Scientist: A methionine in the target's binding site lies against both helices of our 82-residue starting minibinder. The target is an archaeal HTH arsR-type domain-containing protein.

Target sequence: MSREESLIEVLERALPLPPKIIVGYNRLERDFTSGDLAKLCDISRSSAKFYVNKMVDLRLVTKVPHKRMYQKYANANRFGDWMKDLMKLALEPLESGSLKLPEEPEEE

Starting binder: MKEEIKKLIKKLRKIYEKAEKVAEKLNEAVEEAEEGDEEEIKKILRLALKLQKLYLEFAKYAAKAYKLAKELKKLEEEAAAQ

The two are predicted to dock like this:
């Protein structure tokens, strides 16, 4: 699957997150566990894991290899930042005349 | 083909500009949210749904724009190679 097709698939899969999860996301540290989200949102561990997995599927966070931790993308500290930057990343190649999509944000 | 791509890019820019404003309002609403403030939580929900709607609309037109831009680049490369 090409990079541009992958980005467009993520754009099309974006579904609303509940407000308490959006609040919790914005309060999370850059590196976090599903337990951290559970505490911030006052929800069960299983519910927190469900939403963290949804965030991974949406490309809002990545799973840290070999650890029970997750990490926010560099330009996605807050939920609104993530959505805005995702659209910007898709728009810039079209406006500049380039067809090469930007690389995914660096983890650091 | 160039005109259609330009129209799509202009539409995408307008959607992005709306989304930028909604995203900023959402971030501010989350920062201001206090525990138990039902009206602020409803505001966050409305802003999140609005942002998601703009995002889905953006994705629809972006897919079209990328398809056409890719085809145009191919045609221009073929013309330059003759």
């Amino acid at each position: 699957m090409s990079r541009e097709e992958s980005l467009i698939e993520v754009l099309e899969r974006a579904l609303p997150l509940p407000p308490k999860i959006i609040v919790g996301y914005n309060r999370l540290e850059r590196d976090f566990t599903s337990g951290d989200l559970a505490k911030l949102c006052d929800i069960s561990r299983s519910s927190a894991k469900f939403y963290v997995n949804k965030m991974v599927d949406l490309r809002l966070v990545t799973k840290v290899p070999h650890k029970r931790m997750y990490q926010k993308y560099a330009n996605a500290n807050r939920f609104g930042d993530w959505m805005k930057d995702l659209m910007k990343l898709a728009l810039e190649p079209l406006e500049s005349g380039s067809l090469k999509l930007p690389e995914e944000p660096e983890e650091e | 083909m160039k005109e259609e791509i330009k129209k799509l890019i202009k539409k995408l820019r307008k959607i992005y500009e709306k989304a930028e404003k909604v995203a900023e309002k959402l971030n501010e609403a989350v920062e201001e949210a206090e525990e138990g403030d039902e009206e602020e939580i409803k505001k966050i929900l409305r802003l999140a749904l609005k942002l998601q709607k703009l995002y889905l609309e953006f994705a629809k037109y972006a897919a079209k724009a990328y398809k056409l831009a890719k085809e145009l680049k191919k045609l221009e490369e073929e013309a330059a190679a003759q």

Colleague: That is target Met87, in a greasy stretch with Ala90, Leu91 and Leu94. Every structure and outcome here is computed, with no binding measured. Each design is compared with the reference, the best so far.

Scientist: What do A19N and A69L do?

Colleague: Predicted binding is about the same. In the first helix, Asn19 rests on target Met87 as alanine did. In the second, Leu69 reaches target Leu99, which alanine only grazed, while binder Leu51 leaves target Met83.

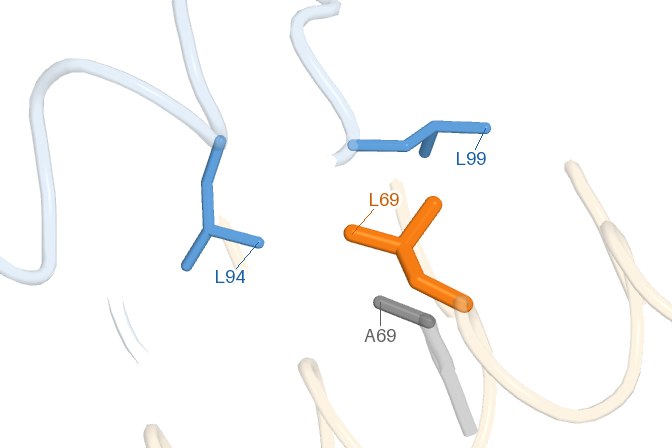
A69L near target Leu94 and Leu99, with the old side chain gray, the new one orange and target residues blue. Only one of the repeated predictions is pictured each time, with dashes for its possible hydrogen bonds; only those that persist from model to model count as bonds in the text.

Scientist: And A69M alone?

Colleague: It makes no real difference to predicted binding. Methionine covers target Leu94 and Leu99, but filling this edge apparently adds little.

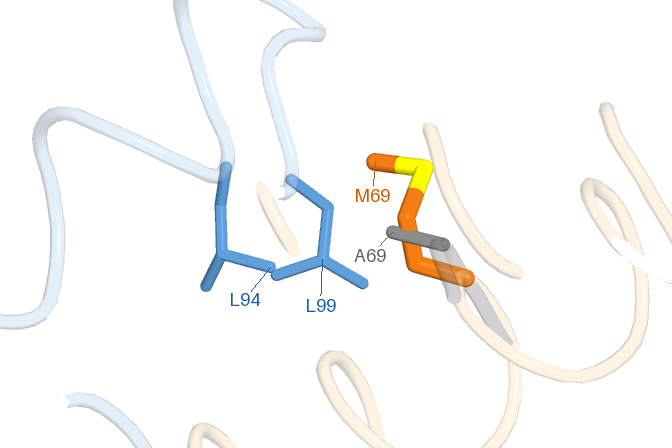
A69M with target Leu94 and Leu99.

Scientist: How about E24N, in the first helix?

Colleague: Predicted binding holds level. Glutamate only brushed target Lys84, and asparagine hydrogen-bonds to it, perhaps too exposed a bond to matter.

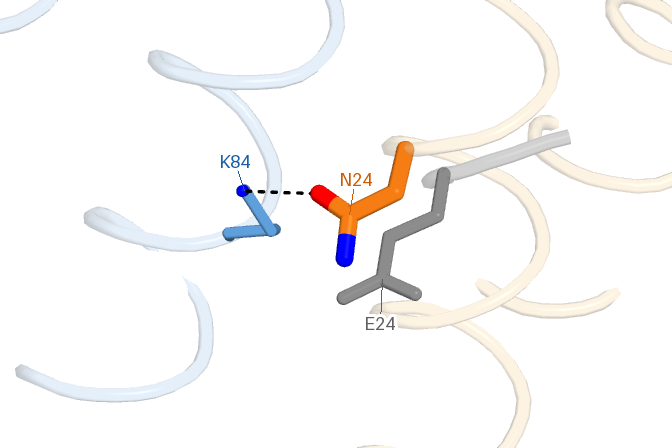
E24N with target Lys84.

Scientist: What comes of A23V with L26V?

Colleague: The design is a comparable predicted binder. Val23 keeps alanine's contact with target Gly80 but loses Lys84, and shortening binder Leu26 removes only a faint touch on target Phe79. The starting design remains the reference.

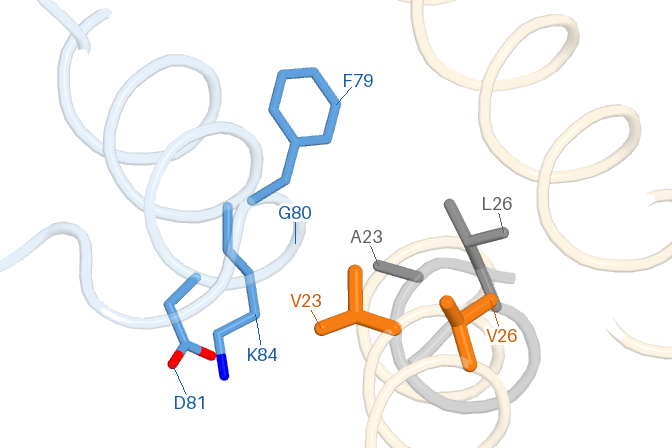
A23V and L26V with target Phe79, Gly80, Asp81 and Lys84.

Scientist: And I9D with L45M?

Colleague: Together they are predicted to weaken binding. Binder Ile9 lay against target Leu94 and Glu95, whereas aspartate hardly reaches the surface. Met45 keeps leucine's contact with target Pro19. An acid is a plausible misfit beside leucine and glutamate, though the changes are not separated.

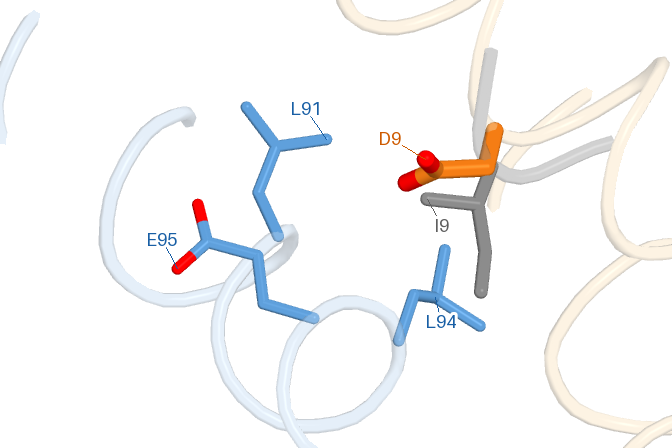
I9D with target Leu91, Leu94 and Glu95.

Scientist: What about N27D, further along the first helix?

Colleague: It is predicted to strengthen binding, and becomes the reference. Asparagine touched target Arg78 and hydrogen-bonded to Asp81 and the Gly80 backbone. Aspartate forms a salt bridge with Arg78 and bonds to target Asn26 and the backbones of Gly80 and Asp81. Backbone amides at the start of a helix suit a negative charge, which probably outweighs repulsion from Asp81. Binder Glu24 also gains salt bridges to target Arg78 and Lys84.

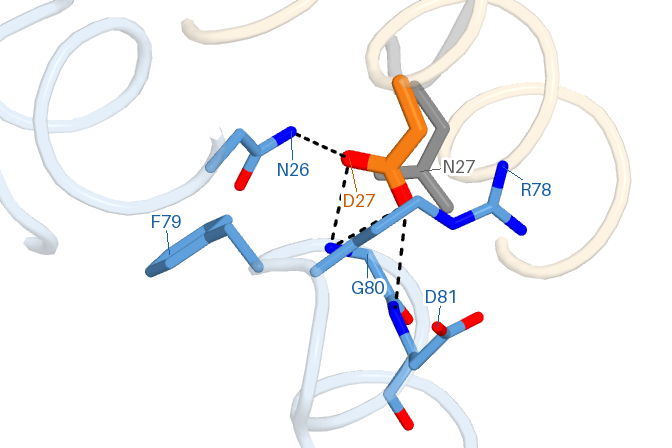
N27D with target Asn26, Arg78, Gly80 and Asp81.

Scientist: In the second helix, what do I41W and Y55A do?

Colleague: They give a better predicted binder, and both join the reference. Ile41 had no lasting contact, while tryptophan spreads over target Lys20 and Val23. Tyr55 touched target Met83, Leu86 and Met87, and alanine keeps only Met83. Binder Ala48, Leu51 and Gln52 gain contacts, so the helix may seat better, but neither change can take sole credit.

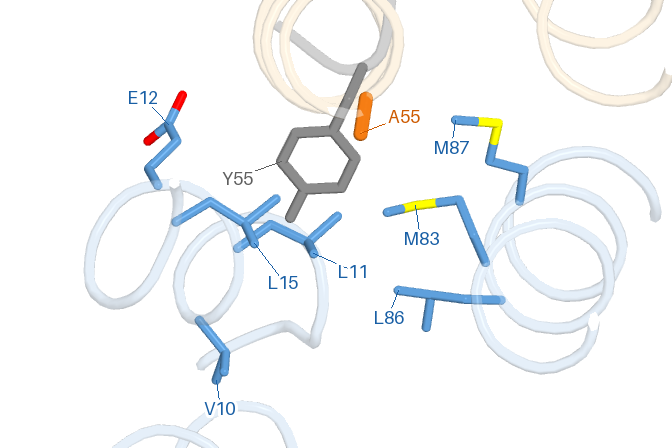
Y55A with target Leu11, Met83, Leu86 and Met87.

Scientist: And Q52L, in the same helix?

Colleague: That is a poorer predicted binder. Glutamine nestled among target Pro16, Leu17, Ile22 and Phe79, hydrogen-bonding to the Leu17 backbone. Leucine cannot make that bond and shifts to Ala14 and Leu15. Even this greasy patch seems to need a polar tip.

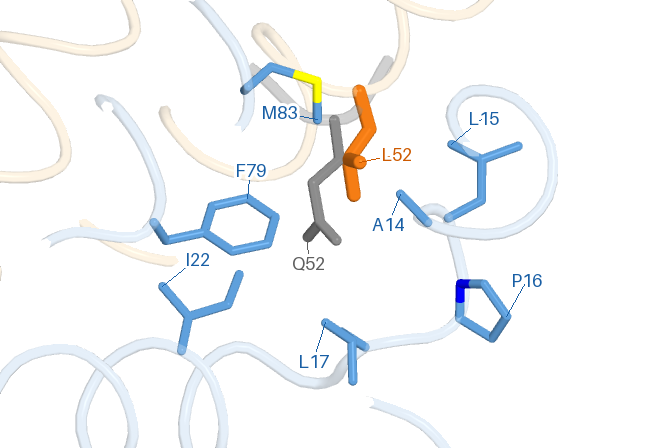
Q52L with target Ala14, Leu15, Pro16, Leu17, Ile22 and Phe79.

Scientist: What happens with I9F and Y66F?

Colleague: Predicted binding weakens. Phe9 keeps target Leu94 but loses Glu95, and nearby binder Leu12 comes off target Leu91. Tyr66, in the second helix, hydrogen-bonded to the target's Ala90 backbone. Phenylalanine lacks that hydroxyl and moves from Ile8, Ala90 and Leu99 toward Glu4 and Leu101. Either change could be responsible.

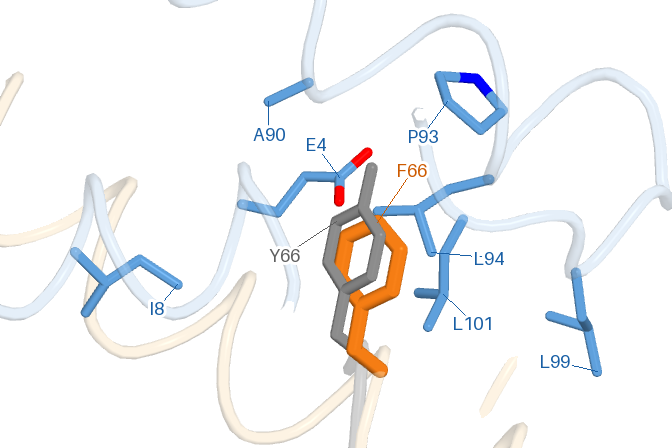
Y66F with target Glu4, Ile8, Ala90, Leu94, Leu99 and Leu101.

Scientist: Suppose Y66F comes with L49I instead?

Colleague: Then predicted binding is essentially unchanged. Ile49 gives up leucine's contact with target Pro19. Phe66 again lacks the hydrogen bond but stays against target Ile8, Ala90 and Leu94. That points toward I9F as the earlier problem.

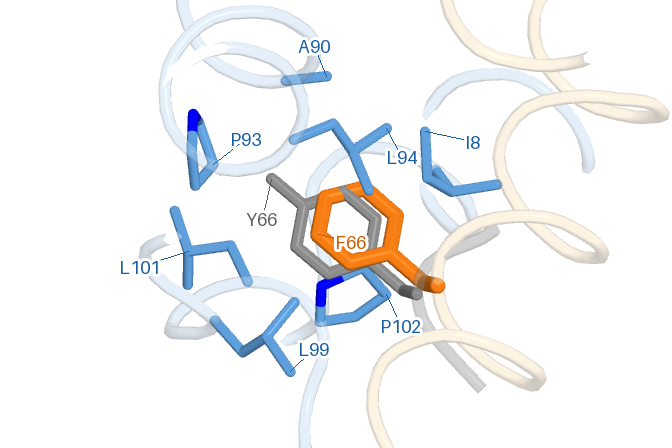
Y66F with target Ile8, Ala90, Pro93 and Leu94.

Scientist: How do D27N and E31D fare?

Colleague: The pair is predicted to weaken binding. Asn27 bonds to target Asn26 and Asp81 but loses aspartate's backbone bonds, while the shorter Asp31 keeps glutamate's salt bridge to target Arg78. This fits the earlier preference for aspartate at 27, though E31D may contribute.

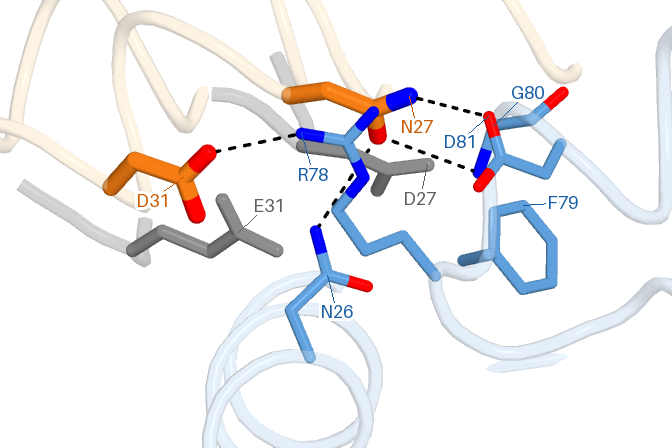
D27N and E31D with target Asn26, Arg78, Gly80 and Asp81.

Scientist: And L56M with Y66E?

Colleague: Predicted binding stays roughly where it was. Met56 loses leucine's contact with target Leu15, and Glu66 trades all of tyrosine's packing and its hydrogen bond for a light touch on target Leu94. The contacts do not explain why this costs so little.

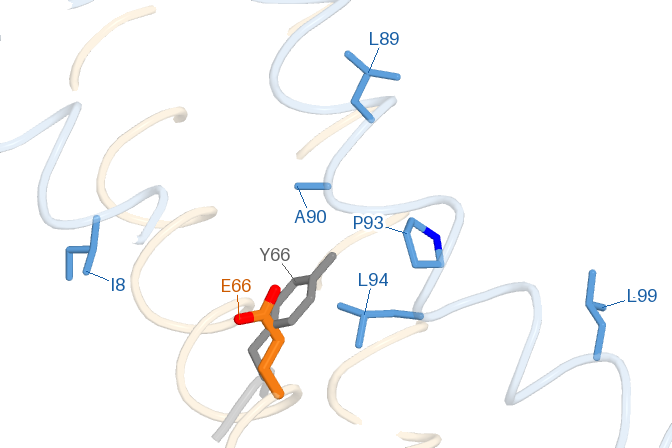
Y66E with target Ile8, Ala90, Leu94 and Leu99.

Scientist: What about Y16E, in the first helix?

Colleague: It makes a poorer predicted binder. Tyrosine spanned target Lys84, Met87, Lys88 and Leu91, and glutamate keeps only Met87 and Leu91. Despite their opposite charge, the lysines form no salt bridge with it. Their hydrocarbon stems apparently suit a broad ring better.

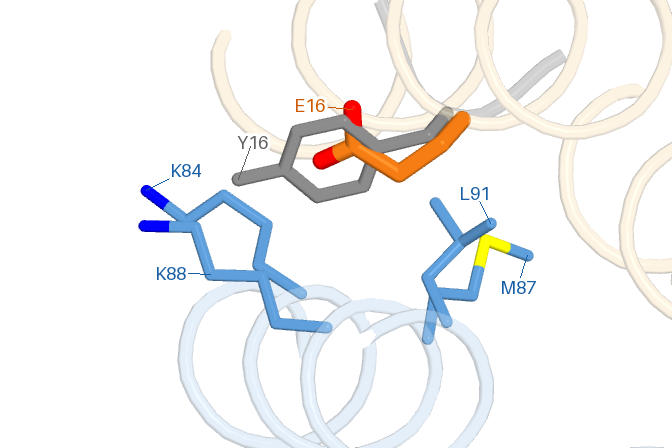
Y16E with target Lys84, Met87, Lys88 and Leu91.

Scientist: And A63K with K70R, late in the second helix?

Colleague: These are predicted to strengthen binding, and both enter the reference. Ala63 scarcely reached target Ile8, whereas lysine lies along it and forms a salt bridge with Glu12. Lys70 skimmed target Leu99 and Leu101, whereas arginine pairs with Glu5. Both match the target's acidic first helix, but their shares are unknown.

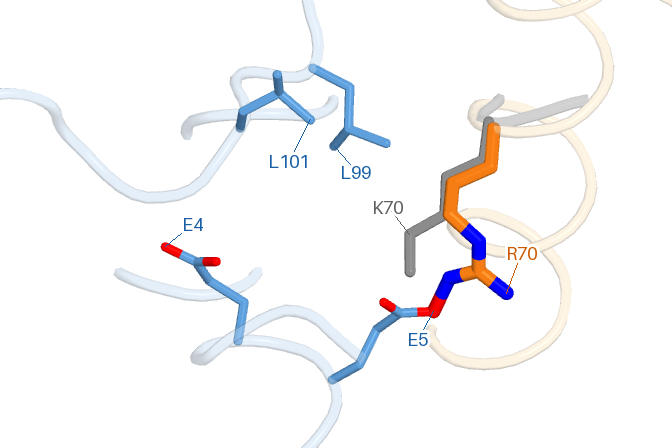
K70R with target Glu4, Glu5, Leu99 and Leu101.

Scientist: What does Y66F do by itself?

Colleague: It leaves predicted binding much the same. The ring still touches target Glu5, Ala90 and Leu94 without bonding to the Ala90 backbone, so the hydroxyl looks dispensable. The reference keeps tyrosine.

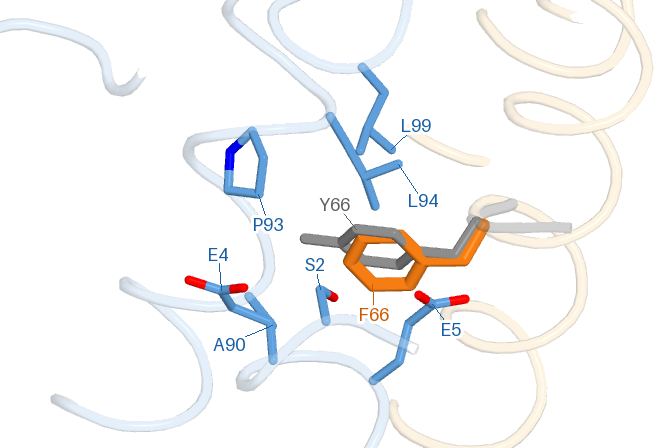
Y66F with target Glu5, Ala90, Pro93 and Leu94.

Scientist: How about A23Y with V30W?

Colleague: That design is a far poorer predicted binder. Tyr23 adds a hydrogen bond to target Asp81, and Trp30 touches target Val23 and Asn26 as valine did. However, binder Glu24 loses target Lys84, and binder Asp27 loses its bond to Asn26. One or both rings probably crowd this polar network.

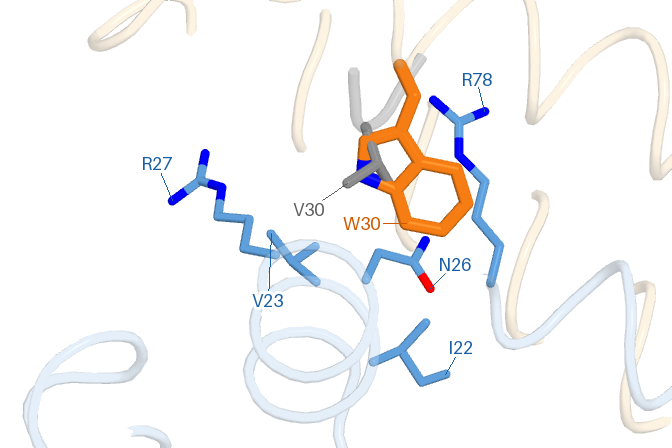
V30W with target Val23, Asn26, Arg27 and Arg78.

Scientist: And F58M, in the second helix?

Colleague: Binding is predicted to weaken. Phenylalanine sat on target Met87 and Ala90, while methionine touches Met87 and Leu91. Both are hydrophobic, so the rigid, flat ring probably fits this surface better.

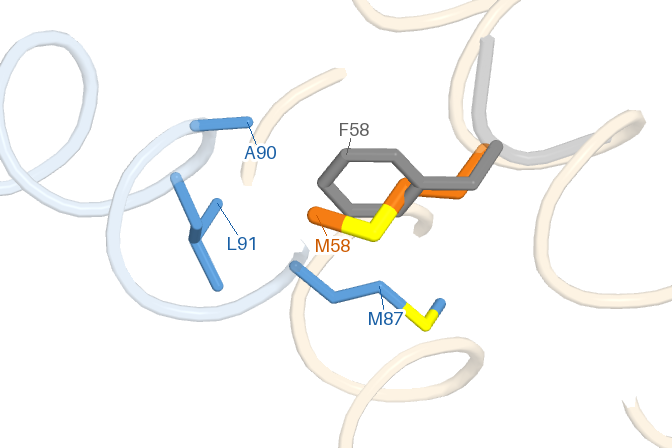
F58M with target Met87, Ala90 and Leu91.

Scientist: Which design is best overall?

Colleague: The one carrying N27D, I41W, Y55A, A63K and K70R, a far better predicted binder than the start, with a confidently modelled interface.

Final binder: MKEEIKKLIKKLRKIYEKAEKVAEKLDEAVEEAEEGDEEEWKKILRLALKLQKLALEFAKYAKKAYKLARELKKLEEEAAAQ

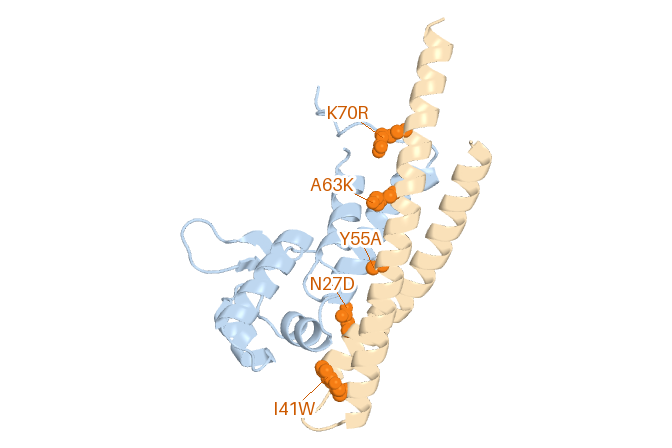
The final complex, with the target pale blue, the binder pale orange and side chains that differ from the start as orange spheres.

Scientist: So what does this target want from a binder?

Colleague: The predictions favor aromatic rings at binder positions 16 and 58, around target Met87, and probably isoleucine at 9, against target Leu94. They favor aspartate at 27, beside target Arg78 and the Gly80 and Asp81 backbone, and glutamine at 52, bonding to the target's Leu17 backbone. Tryptophan at 41 with alanine at 55 is favored as a pair, as is lysine at 63 with arginine at 70, facing target Glu12 and Glu5.

Binder positions 24, 66 and 69 tolerate the substitutions tried. The predictions argue against glutamate at 16, leucine at 52, methionine at 58, bulky rings at 23 and 30 together and, less certainly, aspartate or phenylalanine at 9.